Antibody variants against a YajQ family cyclic di-GMP-binding protein

The target was a YajQ family cyclic di-GMP-binding protein, possibly just one domain of it. The site spanned helices, adjoining loops and a short stretch of strand, and it mixed charged side chains with exposed hydrophobic ones.

Target sequence: MDMPSFDVVSELDKHEVTNAVENAVKELDRRYDLKGKGSFEFKEKELTVNLTAEAEFQLEAMIDILKLALVKRKIDVQCLEVKDAFASGKVMKQEATLKEGIDKELAKKIVAHIK

Starting antibody Fv: VH: QVQLVQSGAEVKKPGSSVKVSCKASGGDFANHVLSWVRQAPGQGLEWMGWILPNSGSTNYAQKFQGRVIITADESSNTAYMELNSLKSEDTAVYYCAKWFSSSSSSSKKKKSKYRAIWGQGTMVTVSS VL: DIVLTQTPLSLPVSLGDQASISCRSSQSEPEGFSYTIEHWYLQKPGQSPKLLIYKRSNRASGVPDRFSGSGSGTDFTLKISRVEAEDLGVYFCSQMTYSQTMTFGAGTKLELK

Co-folded model of the target and the binder:
């Protein structure tokens, strides 16, 4: 199986990552249980997505939304490093960063496992 | 370290109301959902609703909509469940519970464990 | 609303037996990642439920490795490879949405023959 985004694994395809994050934002806004409750902020230079929500369980859902959006764009979710959520005033925040350099065979195993 | 301690058992008459308290200690009260679940004698578990204390937002199971009121007081780290118009079938043990991931330190790549913390339960008996 | 059908409702065993408990949800999960979370609890007489398995297959802290969870689609299963006396009690499956609305199965009593 050919995965075009994987062919640039040492320098992640930032265009495809941006597309995945945009799709995650759309899914967040579509979910009536999450609409208006959280947000994604993508920092392209750092390949980092900042998540903000009212509560930790919403962040968990948003992480799953993001992971699914990445998988649909054939971006390896094993390279997504998710840091612990933390409180900031009345909201919860979380940081997820895409790490480069994962090999093609490992990416195939991850995609097959998720399916 | 996180504990949920509930108020004591109550005996109530049909048509009255009961208000059960759940005090949280250790950990973050405001930003995690607190749920109420009941169990009639010899029966299974039945979810009643939850509250998010920082906003006061609630979500009630359809069966209890209109009869249950869940509130929280951040200053005392205490949640309350009030059930109105009591009937004999409301005789049950009432639990509060929280589900959350444990936080790790600032170390990178640390995976959090998922936890469920339950109160000890409050027996409410509805009889004439 | 989601309905969880749990089978069997009673499971008599001898110590050392393998035990298997099934749970079926009326709600299908989307392909890929789940918008719902499946858990297993054990409740012993006079005690609050205790989490055994979270998110279908992960053992909670302190749960022995003789407990395992699995599943696909709407079906998920709890297995105990060798039943011990401390494993006796009532097992509940649950399904929780990411908005934390919850449903529980009716329970399975694991008891000695």

All structures and outcomes here came from computation and interface scoring, with nothing measured in the lab. Numbering runs sequentially along each chain. Antibody residues are marked VH or VL, and unmarked residues belong to the target.

In the starting model, VH V33, VH W50 and VL Q100 gathered around the target's F57. VH H32 and VH S101 hydrogen-bonded to E56 and E60, respectively, VH N31 rested on M92, and VH E74 formed a salt bridge with K90. This design was the first lead, and each variant was built on and compared with the current lead.

1. VH S104R + VL Y35F was less likely to bind, by the model. VH S104 in CDR-H3 had only grazed D84, while VL Y35 in CDR-L1 lay against R31. Arginine might seem a natural partner for an aspartate, and phenylalanine keeps the tyrosine ring, but the variant had no reliable docked structure. Neither replacement could be singled out, and both were dropped.

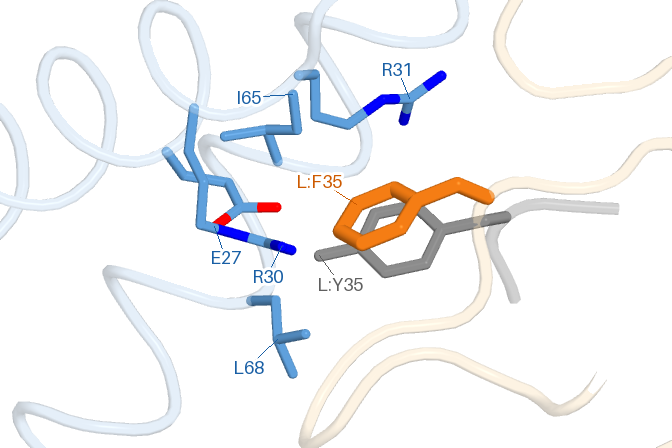
VL Y35F is shown near the target's R31, I65 and L68, with the old side chain gray, the new one orange and target residues blue. The close-ups each come from a single predicted structure, whose polar contacts are dashed; only those that persist from model to model count as bonds in the text.

2. VH L52Y + VH K109L + VL Y98F scored as inferior to the current lead. VH L52 in CDR-H2 had sat against E54 and A55, VL Y98 in CDR-L3 brushed R31, and VH K109 had no lasting contact. The model could not place this variant with confidence. Tyrosine may have been too bulky at VH 52, though the other replacements could equally have been responsible.

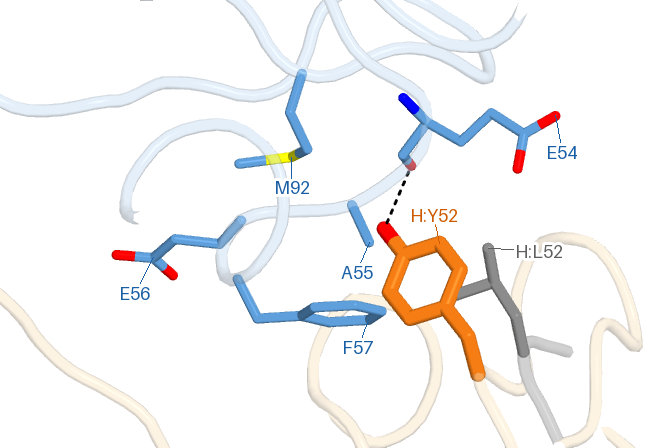
VH L52Y is shown with the target's E54, A55, E56 and F57.

3. VH S101T + VL Y35L left the score about level. In CDR-H3, VH S101 had hydrogen-bonded to E60, whereas threonine bonded to E56, partly through its backbone. Leucine at VL 35 lay against D64 in place of R31, and VH L52 lost its packing on E54. Contacts seemed to have been traded without net benefit, so the starting design stayed.

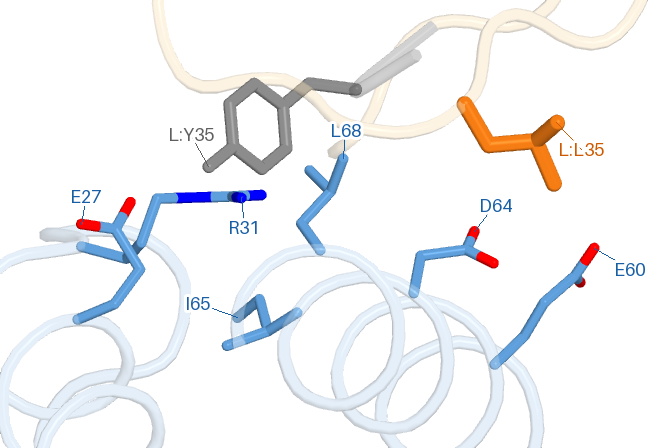
VL Y35L is shown with the target's R31, E60, D64 and I65.

4. VH D28N + VH V33A, both in CDR-H1, was more likely to bind, by the model. VH D28 had skimmed A87 and M92, and asparagine skimmed only A87. Alanine at VH 33 met the target's F57 just as valine had. These contacts did not explain the gain. Removing a negative charge near an acidic surface may have helped, as may leaving more room for the F57 ring. The pair became the current lead.

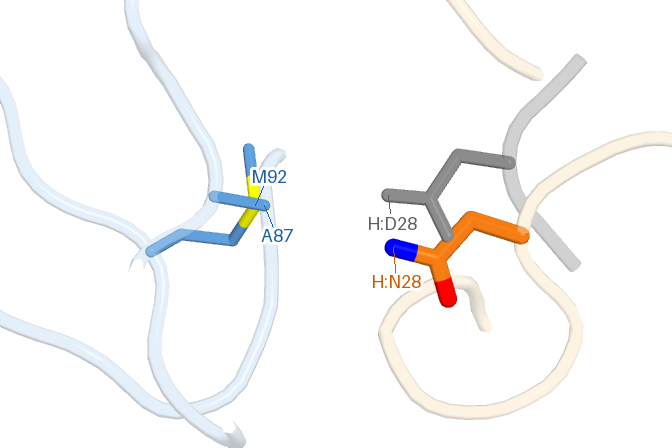
VH D28N is shown beside the target's A87 and M92.

5. VH H32K + VH F100K was far inferior by the score. VH H32 in CDR-H1 had both touched and hydrogen-bonded to E56, and VH F100 in CDR-H3 lay at the edge of the same glutamate. Lysines offered complementary charge, yet no dependable complex emerged. Flexible, charged chains may have been poor substitutes for rings that helped shape these loops.

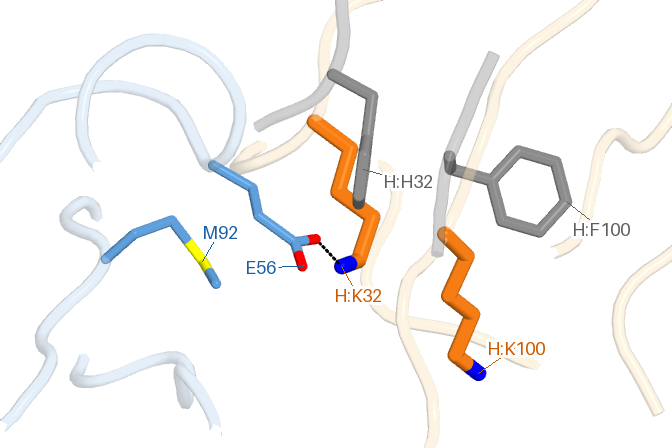
VH H32K and VH F100K are shown with the target's E56 and M92.

6. With VH N31F + VH S102P, the predicted chance of binding hardly moved. VH N31 in CDR-H1 had touched M92 and hydrogen-bonded to the K90 backbone. Phenylalanine spread across A87, K90, V91 and M92, and its backbone bonded to that of E56. VH 102 made no stable contact as either serine or proline. The antibody also shifted, gaining bonds from VH S106 to V82 and packing of VL F33 on R31, but losing the VH E74 salt bridge and the bonds from VH S101 to E56. Gains and losses may have cancelled, and the pair was not kept.

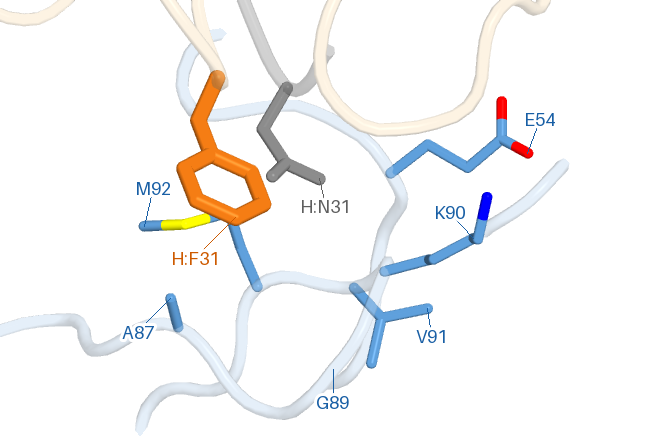
VH N31F is shown against the target's A87, K90, V91 and M92.

7. VL Y98N scored much the same as the current lead. In that lead, the tyrosine lay against R31 and D64 and bonded to R31 through its backbone. Asparagine also hydrogen-bonded to R31 and touched A61, while VH S101 lost a bond to E56. The aromatic ring therefore looked dispensable, although this replacement brought no advantage.

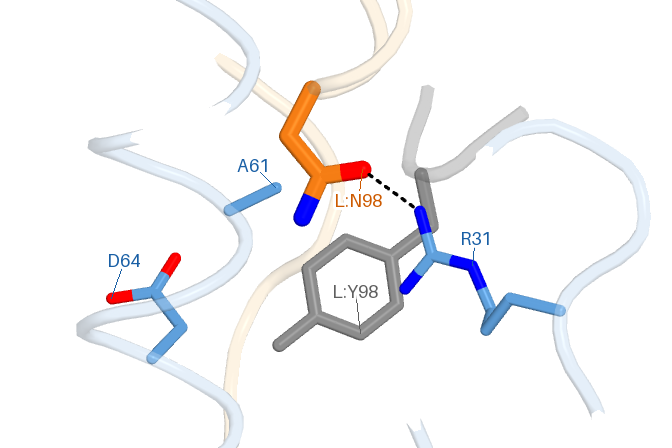
VL Y98N is shown with the target's R31, A61 and D64, with the old antibody laid onto the new pose.

8. VL K55F made binding much less likely, by the model. This CDR-L2 lysine had been in only marginal contact with E60, yet with phenylalanine there the model found no convincing placement. Charge acts beyond direct contact, so the lysine may have favored the approach to this acidic helix. The ring might also have disturbed the neighboring loops.

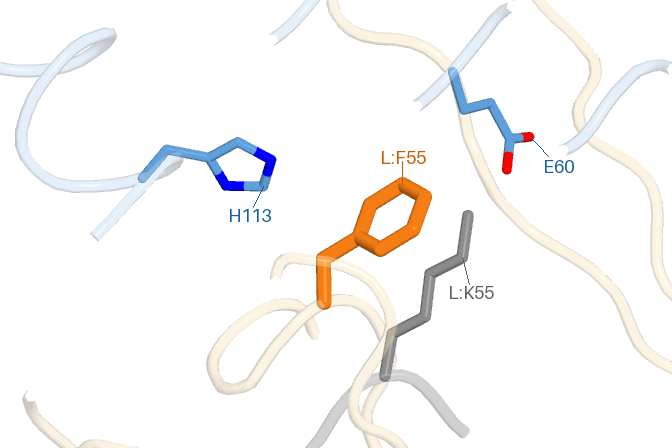
VL K55F is shown with the target's E60 and H113.

9. VH S57F + VL Y98T was far superior by the score. The serine in CDR-H2 had scarcely reached K37 and E54, whereas phenylalanine packed against Y32, D33 and K37. An aromatic ring can cover both a tyrosine and the hydrocarbon stem of a lysine, which plausibly suited this loop. VL T98 kept the backbone bond to R31, added a side-chain bond to it, and touched A61 in place of D64. Nearby, VH N54 settled against E54 and K90, and VH S55 took over from it in bonding to E54. Packing of VH L52 on A55 and a VH S101 bond to E56 were lost. Neither replacement was tested alone, and both entered the current lead.

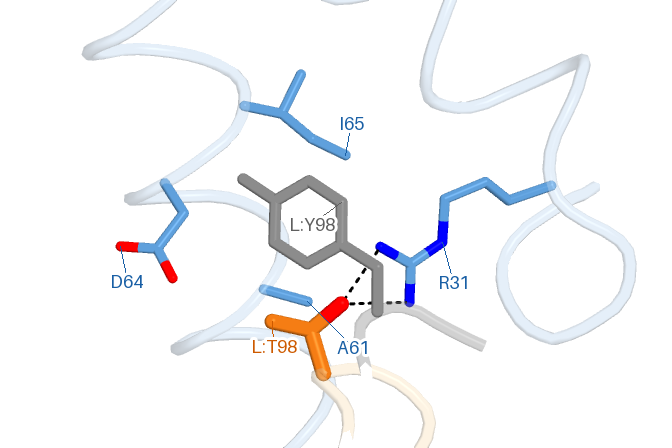
VL Y98T is shown with the target's R31, A61, D64 and I65.

10. VH N31L + VH T58P fell far below the current lead in score. VH N31 had rested on M92 with its backbone bonded to that of E56, and the backbone of VH T58 in CDR-H2 had bonded to Y32. The variant gave no trustworthy pose. Proline lacks an amide hydrogen and restricts the backbone, so it was a reasonable suspect, but leucine could not be cleared.

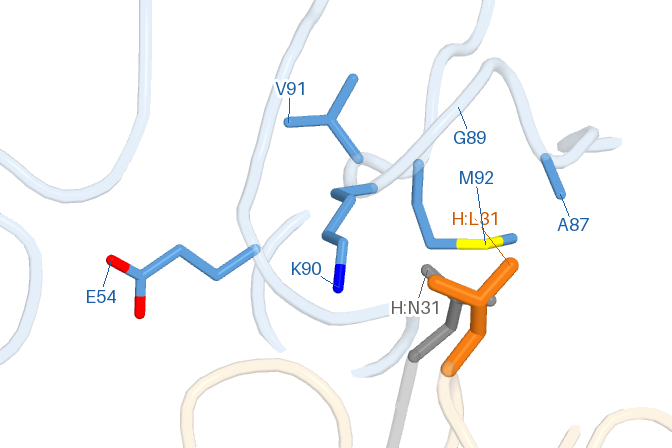
VH N31L is shown with the target's A87, K90, V91 and M92.

11. VH N31F, this time alone, raised the modelled likelihood of binding. The backbone bond to E56 remained, and where asparagine had packed only on M92, the ring covered A87, K90, V91 and M92. VH N54 gave up its packing on K90. Broader burial of this largely nonpolar patch probably accounted for the gain, and the replacement was carried forward. Its different showing in variant 6 could have reflected the accompanying proline or the earlier background.

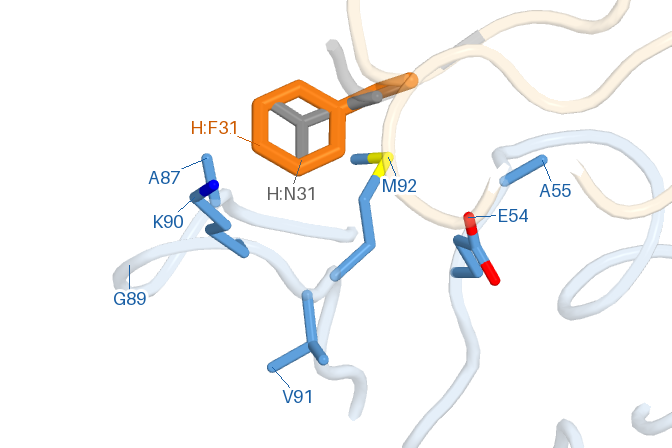
VH N31F is shown with the target's A87, G89, K90, V91 and M92.

12. VH H32Q was much inferior by the score. In the current lead, the histidine simply packed against E56. Glutamine kept that contact and added a hydrogen bond, VH N28 also bonded to E56, and VH L52 reached A55. However, VH W50 came away from D33, VH N54 came away from E54, and VH S55 lost its backbone bond to E54. In this background, the better bonding in CDR-H1 apparently came at the expense of CDR-H2.

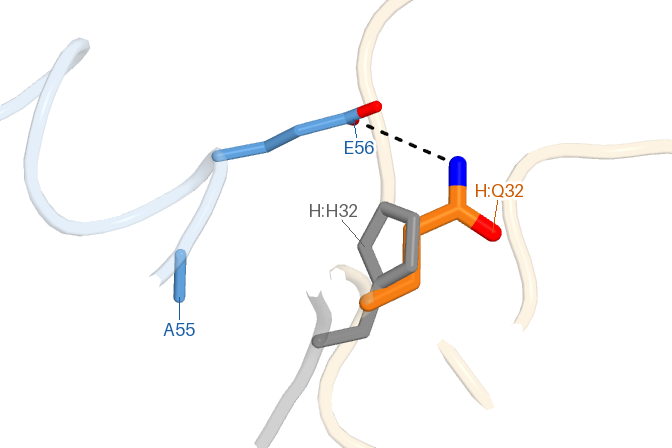
VH H32Q is shown beside the target's A55 and E56.

13. The model rated VH F29I + VH H32Q + VH A116D as far less likely to bind. Glutamine again hydrogen-bonded to E56, now without packing against it. VH 29 and VH 116 had no persistent target contact before or after, so any effect of theirs was presumably indirect. The same VH N54 and VH S55 contacts with E54 disappeared, as did the backbone bond from VL T98 to R31.

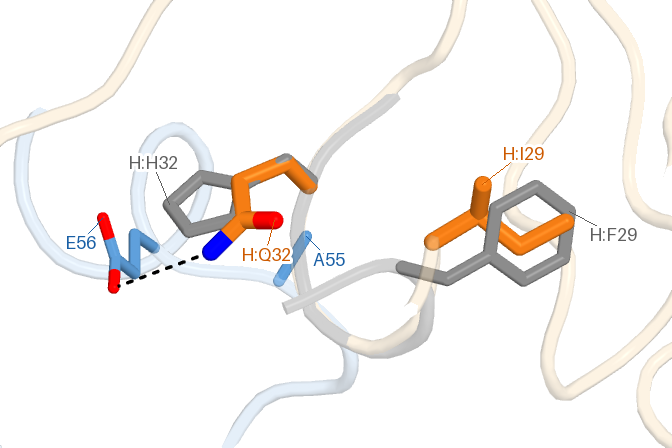
VH H32Q and VH F29I are shown with the target's A55 and E56.

14. VH L52I + VL S99A made no appreciable difference to the score. Isoleucine kept leucine's contacts with E54 and F57 and added A55. In CDR-L3, alanine still touched D33 but could not make the serine's hydrogen bonds to R31 and D33. VH S55 now packed on E54 but lost its backbone bond there, VH N54 left E54, and VH S101 lost its backbone bond to E56. Closer packing may have offset the lost bonds, and the current lead stood.

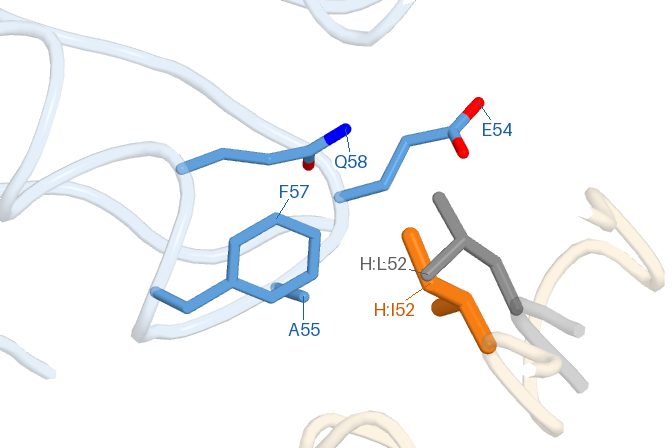
VH L52I is shown with the target's E54, A55, F57 and Q58.

15. For VH H32Q + VL S99A, the score was far inferior. VH Q32 and VH N28 both bonded to and packed against E56, but the antibody moved on the target. VL A99, without the serine's hydrogen bonds, only grazed D33 and F57. VH L52 gained A55 but slipped off F57, while VH W50 lost D33 and VH N54 lost E54. Once more, bonds to E56 did not seem to compensate for a loosened CDR-H2.

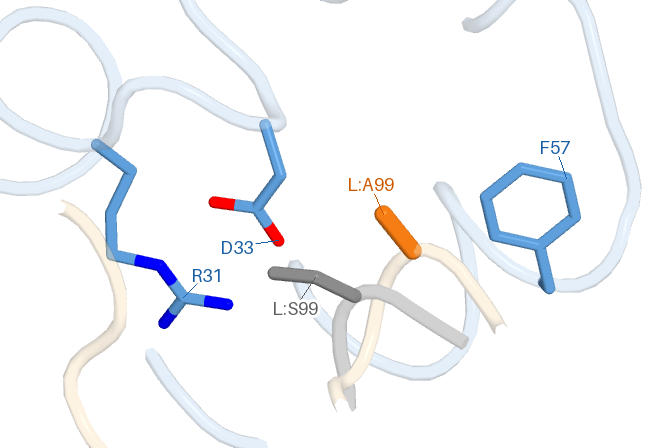
VL S99A is shown with the target's R31, D33 and F57.

16. VH H32Q + VH L52I + VL S99A was more likely to bind than the current lead, by the model. VH Q32 and VH N28 hydrogen-bonded to E56, while VH I52 covered E54, A55 and F57 together. VH W50 stayed on D33, and VL A99 packed there without serine's hydrogen bonds. The VH N54, VH S55 and VH S101 contacts changed as in variant 14. Only isoleucine separated this design from variant 15, and only glutamine separated it from variant 14, so the benefit of each appeared to depend on the other. The beta-branched side chain may have kept CDR-H2 seated while CDR-H1 engaged E56. Whether VL S99A was needed remained untested. All three were kept.

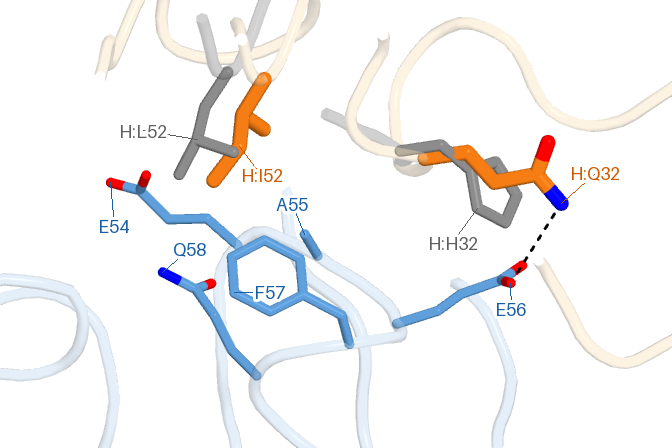
VH L52I and VH H32Q are shown with the target's E54, A55, E56 and F57.

Variant 16 was the best design overall, far superior to the start by the score and with a confidently predicted interface. It carried D28N + N31F + H32Q + V33A + L52I + S57F in VH and Y98T + S99A in VL.

Final sequence: VH: QVQLVQSGAEVKKPGSSVKVSCKASGGNFAFQALSWVRQAPGQGLEWMGWIIPNSGFTNYAQKFQGRVIITADESSNTAYMELNSLKSEDTAVYYCAKWFSSSSSSSKKKKSKYRAIWGQGTMVTVSS VL: DIVLTQTPLSLPVSLGDQASISCRSSQSEPEGFSYTIEHWYLQKPGQSPKLLIYKRSNRASGVPDRFSGSGSGTDFTLKISRVEAEDLGVYFCSQMTTAQTMTFGAGTKLELK

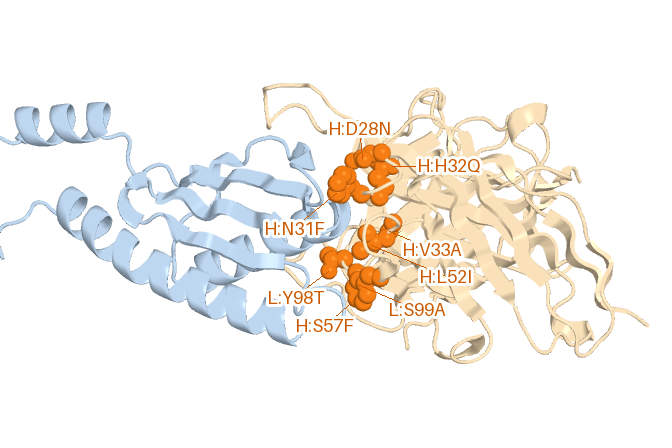
The whole final complex is shown with the target pale blue, the antibody pale orange and the side chains that differ from the start as orange spheres.

For this target, the predictions favored a largely nonpolar enclosure for its exposed F57, supplied by VH A33, VH W50, VH I52 and VL Q100. They favored phenylalanine at VH 31 over the patch from A87 to M92, and another at VH 57 against Y32, D33 and K37, though the latter was only tested alongside VL T98. That small polar residue bonded to R31, while VL F33 covered I65 and L68. E56 was best met by neutral hydrogen-bond donors at VH 28 and VH 32, with glutamine at VH 32 paying off only in the design that also had isoleucine at VH 52.

The predictions argued against that glutamine while VH 52 remained leucine, and against exchanging the VL 55 lysine for phenylalanine. Lysines at VH 32 and VH 100, tyrosine at VH 52 and proline at VH 58 also warranted caution, although each was seen only in combination. Overall, the model preferred broad packing that kept CDR-H2 seated, and extra hydrogen bonds were not enough when that packing was lost.